The starting design was a nanobody (VHH) modelled against the bacterial hydrogenase assembly chaperone HypC/HupF, with all three complementarity-determining regions (CDRs) and part of its framework resting on the target's strands and loops. All structures and effects described here were predicted, and none was measured.

Target sequence: MCLAIPGKIKRIFDDNTAEIQIGGIIKKANLDLIPKIKVGDYVLLHAGFAIEVIDQKEALKIFRAWEGKID

Starting nanobody sequence: QVQLQESGGGLVQAGGSLRLSCAASGSISSTDPMGWYRQAPGKQRELVAAILSGFLTIYANSVKGRFTISRDNAANTVYLQMNSLKPEDTAVYYCNVRHRVSEDRWKSYWGQGTQVTVSS

Predicted starting complex, target first:
Amino acid sequence: MCLAIPGKIKRIFDDNTAEIQIGGIIKKANLDLIPKIKVGDYVLLHAGFAIEVIDQKEALKIFRAWEGKID
Amino acid sequence: QVQLQESGGGLVQAGGSLRLSCAASGSISSTDPMGWYRQAPGKQRELVAAILSGFLTIYANSVKGRFTISRDNAANTVYLQMNSLKPEDTAVYYCNVRHRVSEDRWKSYWGQGTQVTVSS
């Protein structure tokens, strides 16, 4: 069970929501909990909210763990 | 319709502690973030802390290690324990919930604010 899923900000809208790429899919998320986010940033997502900005290396590590994790 | 009622603000000396409370009425989900923003005179309102899903917490860097947010599962009430207070924490503190109405739509509800003043 993954509590947070990494994704990449692809587009930010005027209402502070964004399109987030998660692997091969796009989901909409709310950015109100994180200051100073820009297109291209990687974020952790929970329940439709971005909760943390992370770097690309950390995002890849988490994504690999998410895809293959049993433990 | 969600209504929020803050309490616990006041005047305290630097180094002291305060505990803020925010009671919510109305329907909200445990995954809707509840938390605290603050606004000092002449400054933009900033997120202080939020809690969602009963355990996931978010803090502004300026308060990490000093403030703790928690939620009473039974009462739809969130608390902000503020320790080691500094004059720069002086602000009006607002309770907030970000209610997710649908997959693509959100609403925010705000309390009236409670003043916190930290004297040196």
């Amino acid at each position: 069970m993954c509590l947070a899923i990494p994704g990449k900000i692809k587009r930010i809208f005027d209402d502070n929501t964004a399109e987030i790429q998660i692997g091969g899919i796009i989901k909409k998320a709310n950015l109100d909990l994180i200051p100073k986010i820009k297109v291209g940033d990687y974020v952790l997502l929970h329940a439709g909210f971005a909760i943390e900005v992370i770097d690309q290396k950390e995002a890849l590590k988490i994504f690999r763990a998410w895809e293959g994790k049993i433990d | 319709q969600v209504q929020l009622q803050e309490s616990g603000g006041g005047l305290v000396q630097a180094g002291g502690s305060l505990r803020l409370s925010c009671a919510a009425s109305g329907s909200i989900s445990s995954t809707d973030p509840m938390g605290w923003y603050r606004q000092a005179p002449g400054k933009q309102r900033e997120l202080v802390a939020a809690i969602l899903s009963g355990f996931l917490t978010i803090y502004a860097n300026s308060v990490k290690g000093r403030f703790t947010i928690s939620r009473d599962n039974a009462a739809n009430t969130v608390y902000l324990q503020m320790n080691s207070l500094k004059p720069e924490d002086t602000a009006v503190y607002y309770c907030n919930v970000r209610h997710r109405v649908s997959e693509d739509r959100w609403k925010s509800y705000w309390g009236q604010g409670t003043q916190v003043t930290v004297s040196s």

Residues were numbered sequentially along each chain, not by an antibody scheme. In CDR1, Thr31 lay against target Ala47, and Pro33 against target Leu33 and Phe49. Framework Leu47 also met target Leu33. In CDR2, Leu52, Ser53 and Leu56 gathered around target His46, with Ser53 forming a hydrogen bond to it. Phe55 touched target Leu3, Leu56 reached target Ile51, and Ile58 met target Leu33 and Ile51. In CDR3, Arg98 and Glu103 formed salt bridges with target Asp32 and Lys27, respectively, and Asp104 rested on target Lys28. Trp106 lay among target Thr17, Lys28, Ala29, Asn30, Gly48 and Phe49. Each design was made from, and compared with, the best one so far, called the parent.

The first design carried Arg98Ile in CDR3 and was predicted to bind far better than the start. The arginine had contacted target Asp32 and Phe49. Isoleucine gave up the salt bridge but kept both neighbours and also reached target Leu33. A compact hydrophobic side chain probably suited this leucine and phenylalanine surface better than a charged group, which is costly to remove from water. This design became the parent.

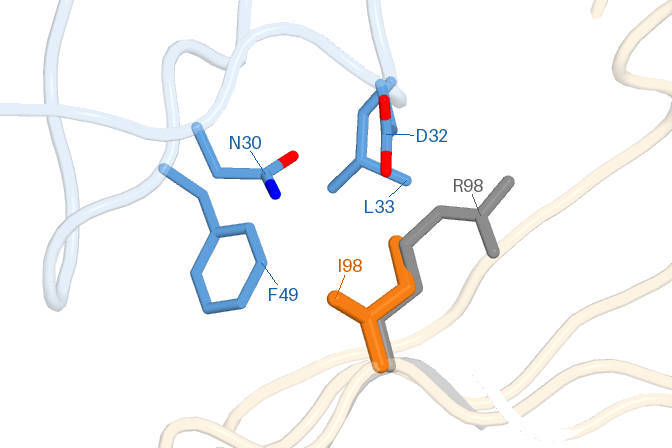
Arg98Ile is shown with target Asn30, Asp32, Leu33 and Phe49, with the old side chain in gray, the new one in orange and target residues in blue. Here and below, any dashes link polar atoms that lie close in one sampled model; the text follows the consensus of the predictions, so the two can differ.

Ile98Arg/His99Arg/Val101Glu/Ser102Thr, all in CDR3, scored far below the parent. No reliable binding arrangement emerged. Of the replaced residues, only Ile98 had been in steady contact with the target, so returning it to arginine was a plausible cause, although the other mutations could have contributed by altering the loop.

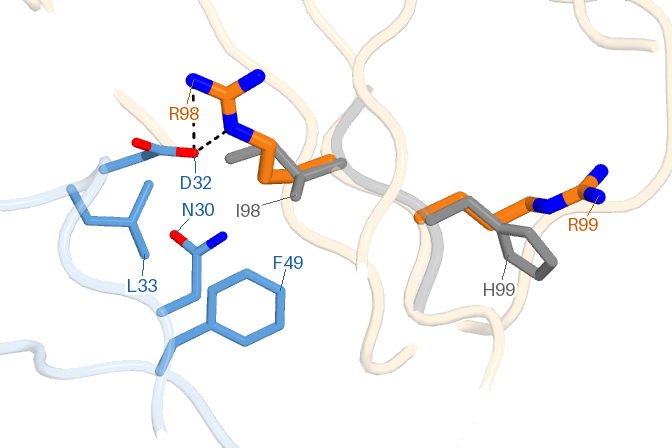
Ile98Arg and His99Arg are shown near target Asn30, Asp32, Leu33 and Phe49.

For Phe55Gly/Thr57Ala/Glu103Asp/Trp106Phe, spanning CDR2 and CDR3, the predicted effect was strongly negative. The smaller ring at 106 still met target Thr17, Asn30 and Phe49 but no longer Lys28, Ala29 or Gly48, and the shorter Asp103 lacked the salt bridge to target Lys27. Positions 55 and 57 had no consistent contacts in either this design or its parent. Elsewhere, Pro33 parted from target Leu33 and Leu56 from target Ile51, while Ser53 now bonded to target His46 through its backbone. Reduced coverage at 106 probably mattered, but its effect was not isolated.

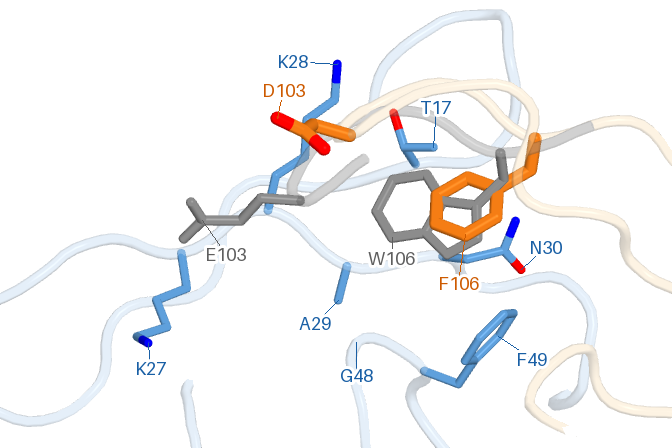
Trp106Phe and Glu103Asp are shown with target Thr17, Lys27 to Asn30, Gly48 and Phe49.

With Trp106Leu alone, predicted affinity decreased sharply. The nanobody adopted a different pose, in which Leu106 lay against target Leu3, Trp66, Lys69 and Ile70 and formed a backbone-to-backbone hydrogen bond with target Asp71. The move suggested that leucine, although hydrophobic, could not replace the broad indole ring at the original site.

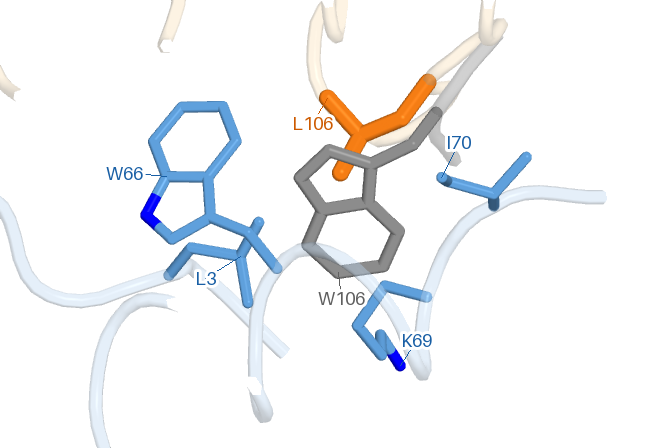
Trp106Leu is shown with target Leu3, Trp66, Lys69 and Ile70, with the old binder superimposed on the new pose.

Trp106Gln was predicted to bind far worse than the parent, and the nanobody could not be placed with confidence. Glutamine can donate a hydrogen bond, as tryptophan can, but lacks the rigid, flat surface that had extended from target Lys28 to Phe49.

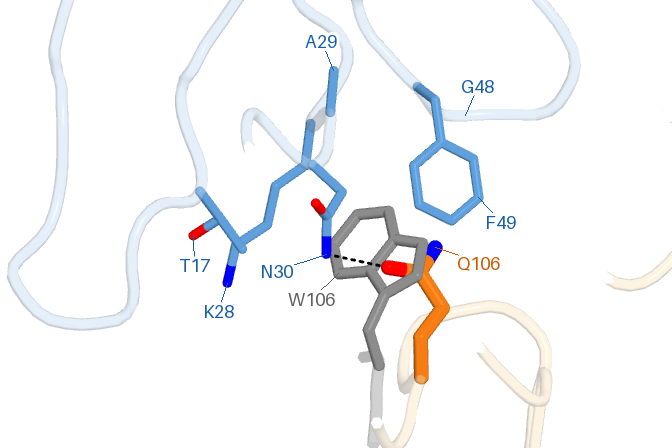
Trp106Gln is shown with target Thr17, Lys28 to Asn30, Gly48 and Phe49.

The CDR1 mutation Pro33Leu scored below the parent. The new leucine touched target Leu33 and Phe49 just as the proline had, so the contacts did not explain the decline. The larger side chain gained no new partner.

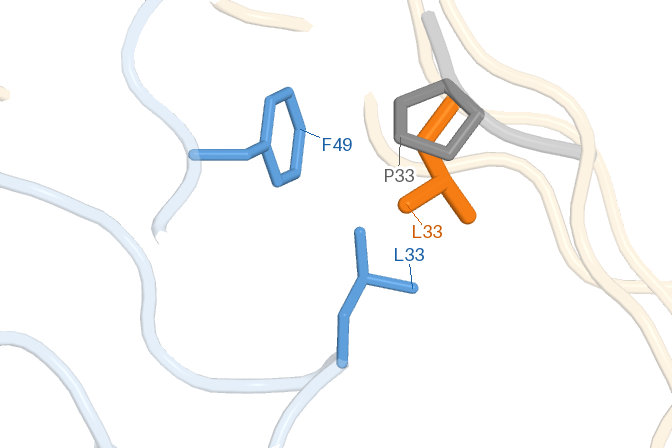
Binder mutation Pro33Leu is shown beside target Leu33 and Phe49.

Thr31Ser, also in CDR1, left predicted affinity essentially unchanged. Although Thr31 had touched target Ala47 in the starting design, it had no persistent contact in the parent, and neither did serine. Removing the methyl group apparently cost little, and the mutation was not kept.

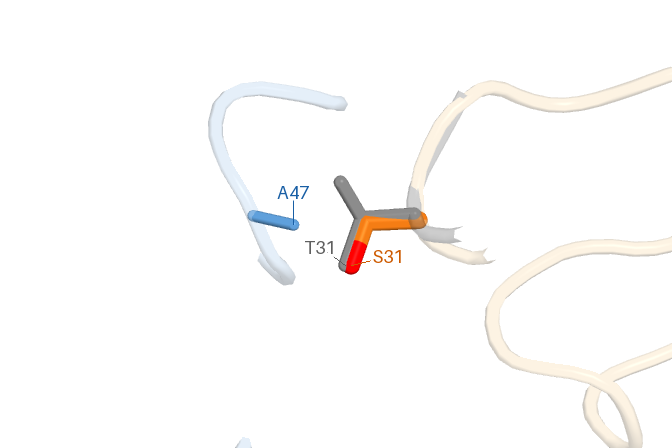
Thr31Ser is shown near target Ala47.

The predicted effect of Trp106Val in CDR3 was large and negative. The model settled on no convincing complex. Valine is short and branched close to the backbone, and it probably could not cover the surface that tryptophan had occupied.

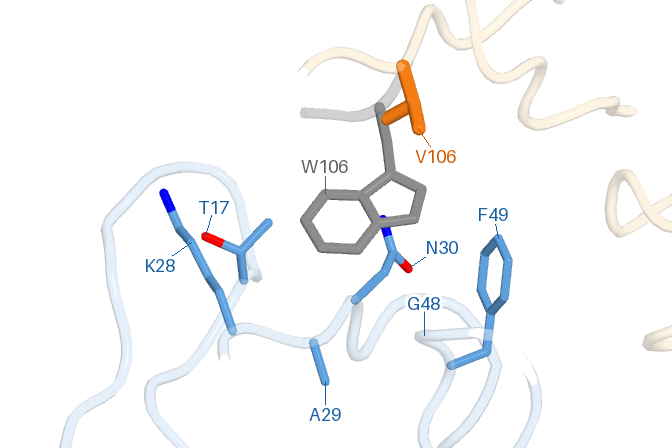
Trp106Val is overlaid on the parent's pose, with target Thr17, Lys28 to Asn30, Gly48 and Phe49.

Asp104Glu in CDR3 scored about level with the parent. Both acidic side chains rested against target Lys28, suggesting that this position could accommodate an extra methylene group without profiting from it. Asp104 was retained.

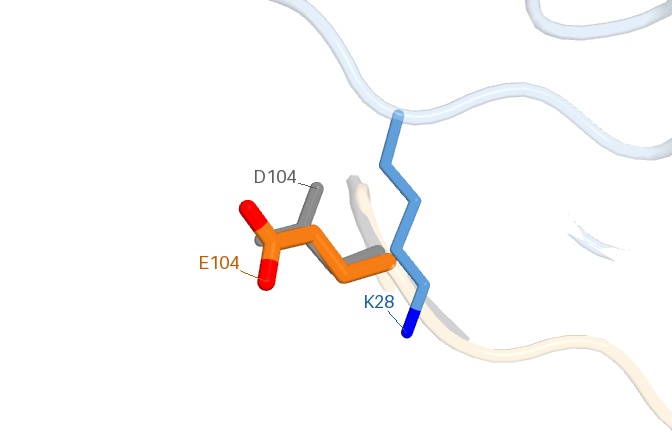
Asp104Glu is shown beside target Lys28.

The design with Arg100Phe in CDR3 was predicted to bind far worse. In the parent, Arg100 formed a hydrogen bond to the backbone of target Ala47, whereas the mutant had no well-defined pose. A phenyl ring cannot donate such a bond, which may explain the loss, although a change in loop shape was also possible.

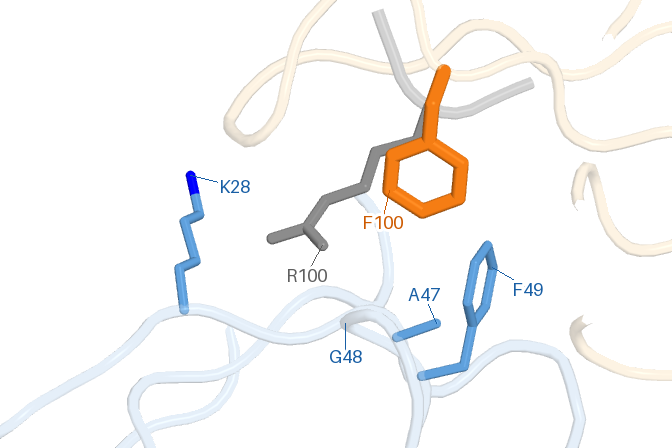
Arg100Phe is overlaid on the parent's pose, with target Lys28, Ala47, Gly48 and Phe49.

Leu52Gln/Ile58Met/Ile98Asp/Asp104Gln, in CDR2 and CDR3, greatly decreased predicted affinity and gave no dependable placement. In the parent, Leu52, Ile58 and Ile98 all contacted target Leu33, with Leu52 and Ile98 also on target Phe49 and Ile58 on target Ile51. The mutations would have put polar groups on this hydrophobic patch, set a negative charge beside target Asp32 and removed one beside target Lys28. Any of these changes could have contributed.

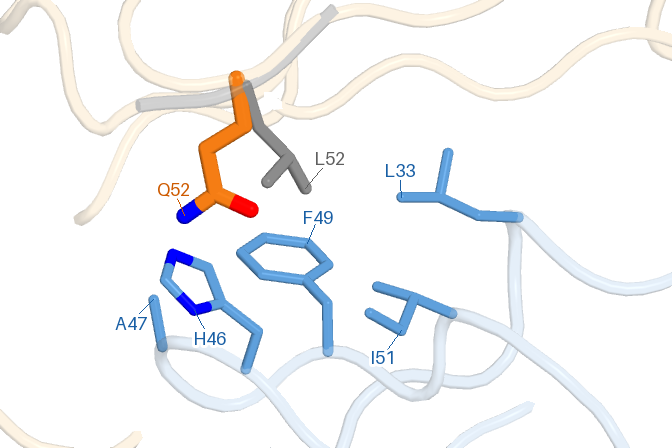
Leu52Gln is overlaid on the parent's pose, with target Leu33, His46, Ala47, Phe49 and Ile51.

Phe55Ile/Ile98Thr/Arg100Lys/Ser108Tyr, in the same two loops, scored far below the parent. Thr98 kept target Phe49 but lost Asp32 and Leu33. Lys100 lay against target Gly48 and did not reproduce the arginine's bond to target Ala47. Tyr108 formed hydrogen bonds with target Asn30 and Asp32, where serine had only grazed Asp32, and position 55 remained without a stable partner. In addition, framework Tyr37 lost its hydrogen bond to the backbone of target Asp32, and Trp106 lost contact with target Gly48. The new polar contacts apparently did not offset these losses.

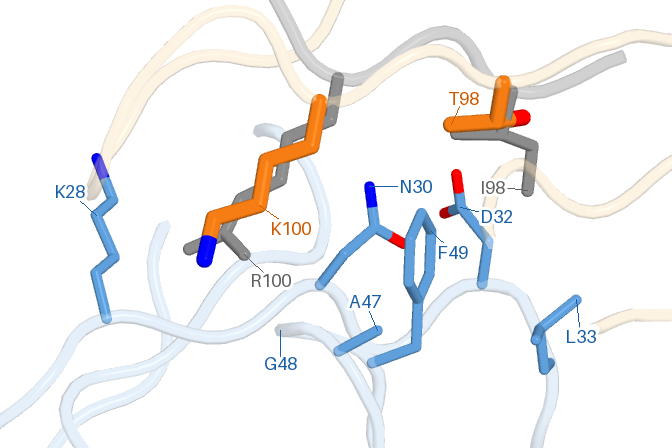
Ile98Thr and Arg100Lys are shown with target Lys28, Asn30, Asp32, Leu33 and Ala47 to Phe49.

For Phe55Gln/Ile58Gly/Arg100Met/Asp104Pro, the predicted effect was strongly negative. The position of the nanobody was uncertain, so causes could only be inferred from the parent. Glycine removed the side chain that had met target Leu33 and Ile51, methionine could not supply the hydrogen bond to target Ala47, and proline may have distorted CDR3 beside target Lys28. The parent still carried Arg98Ile alone.

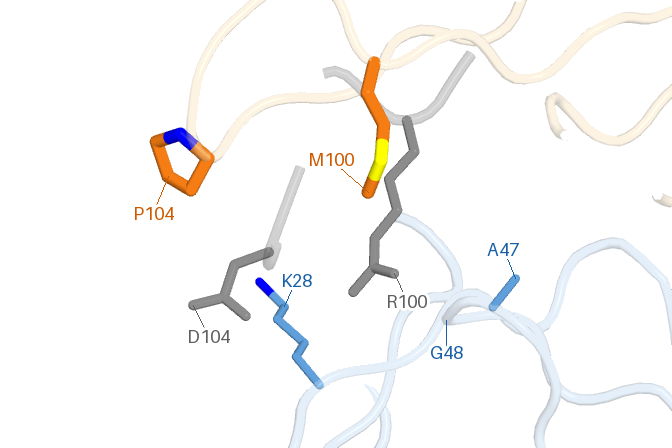
Arg100Met and Asp104Pro are overlaid on the parent's pose, with target Lys28, Ala47 and Gly48.

With Pro33Ala/Leu52Phe/Gly54Ser/Glu103Ala, spread over all three CDRs, predicted affinity increased. Phe52 kept the leucine's contacts with target Leu33 and Phe49 and extended to target His46 and Ala47. Ser54 formed a hydrogen bond to target His46 where glycine had made no steady contact, while Ser53 lost its bond to that residue. Ala33 kept target Phe49 but not Leu33, and Thr31 regained target Ala47. Ala103 gave up the salt bridge to target Lys27 and only brushed target Lys28. The wider aromatic coverage at 52, perhaps accommodated by the smaller residue at 33, was a plausible source of the gain, but no mutation was tested separately. All four were carried into the new parent.

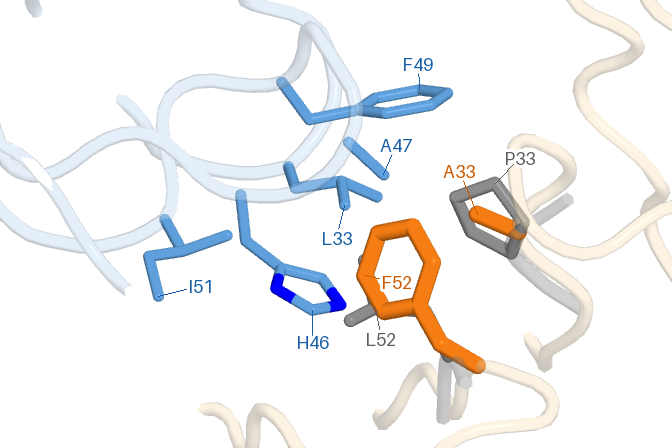
Leu52Phe and Pro33Ala are shown with target Leu33, His46, Ala47, Phe49 and Ile51.

Leu56Phe/Arg100Ile/Asp104Glu/Trp106Thr was predicted to bind far worse than this parent and yielded no trustworthy pose. It removed both the indole at 106 and the arginine bonded to target Ala47, at positions where single mutations had already been very costly. Asp104Glu had been neutral in the earlier parent. The effect of enlarging CDR2 Leu56, which lay on target His46 and Ile51, could not be separated from the rest.

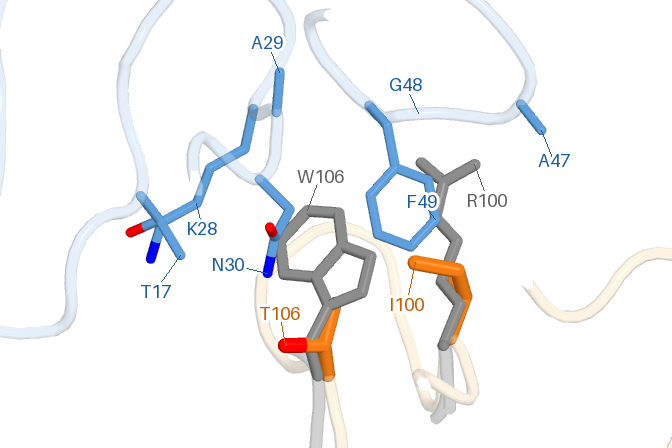
Trp106Thr and Arg100Ile are overlaid on the parent's pose, with target Thr17, Lys28 to Asn30 and Ala47 to Phe49.

Trp106Leu, now introduced into the new parent, scored far below it. This time no clear binding mode was found. The revised contacts around target His46 evidently did not compensate for losing the tryptophan's packing.

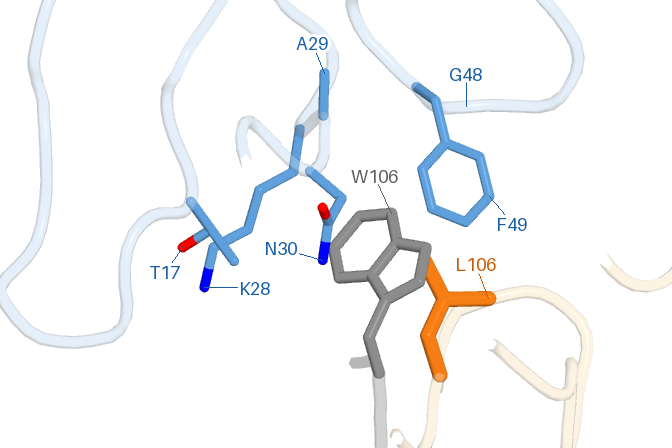
Trp106Leu is overlaid on the parent's pose, with target Thr17, Lys28 to Asn30, Gly48 and Phe49.

Ala50Trp/Leu56Phe/Asp104Ile/Trp106Glu caused a large decrease in predicted affinity, and the complex was poorly defined. In CDR2, Ala50 had only lightly touched target Leu33, and bulky rings there and at 56 may have crowded the interface. In CDR3, isoleucine removed the charge beside target Lys28, and glutamate replaced the indole next to target Phe49 with a flexible, charged side chain. The result agreed with the other mutations at 106 but could not be assigned to that position alone.

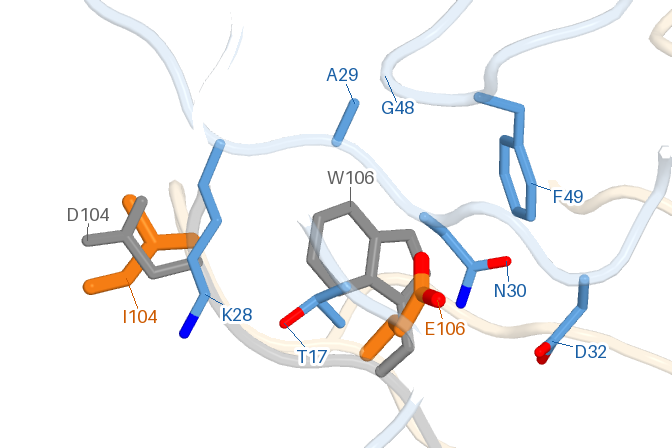
Trp106Glu and Asp104Ile are overlaid on the parent's pose, with target Thr17, Lys28 to Asn30, Asp32, Gly48 and Phe49.

The best design overall was Pro33Ala/Leu52Phe/Gly54Ser/Arg98Ile/Glu103Ala. It was predicted to bind far better than the starting nanobody, and its interface was modelled with moderate confidence.

Final nanobody sequence: QVQLQESGGGLVQAGGSLRLSCAASGSISSTDAMGWYRQAPGKQRELVAAIFSSFLTIYANSVKGRFTISRDNAANTVYLQMNSLKPEDTAVYYCNVIHRVSADRWKSYWGQGTQVTVSS

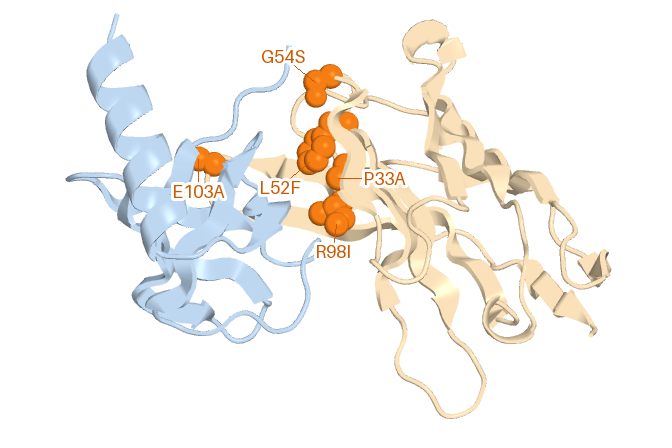
The final complex is shown with the target in pale blue, the binder in pale orange and the side chains that differ from the start as orange spheres.

Taken together, the predictions favored a binder that covered target Leu33 and Phe49 with hydrophobic side chains. The clearest gain came from isoleucine at binder position 98, even at the expense of a salt bridge. Position 106 called for tryptophan, lying across target Thr17, Lys28 to Asn30, Gly48 and Phe49, and position 100 for arginine, bonded to the backbone of target Ala47. Every design that replaced either scored far below its parent. Phenylalanine at 52, alanine at 33 and a serine at 54 bonded to target His46 were favored as a group, together with alanine at 103. Leu47, Leu56 and Ile58 completed the hydrophobic surface and Tyr37 bonded to the target backbone, although none of these was tested alone.

The predictions tolerated conservative changes at binder positions 31 and 104, and the salt bridge from 103 appeared dispensable in the final combination. They disfavored smaller side chains at 106, loss of the arginine at 100, leucine at 33, and charged or polar residues at 98, with aspartate and threonine there seen only alongside other mutations.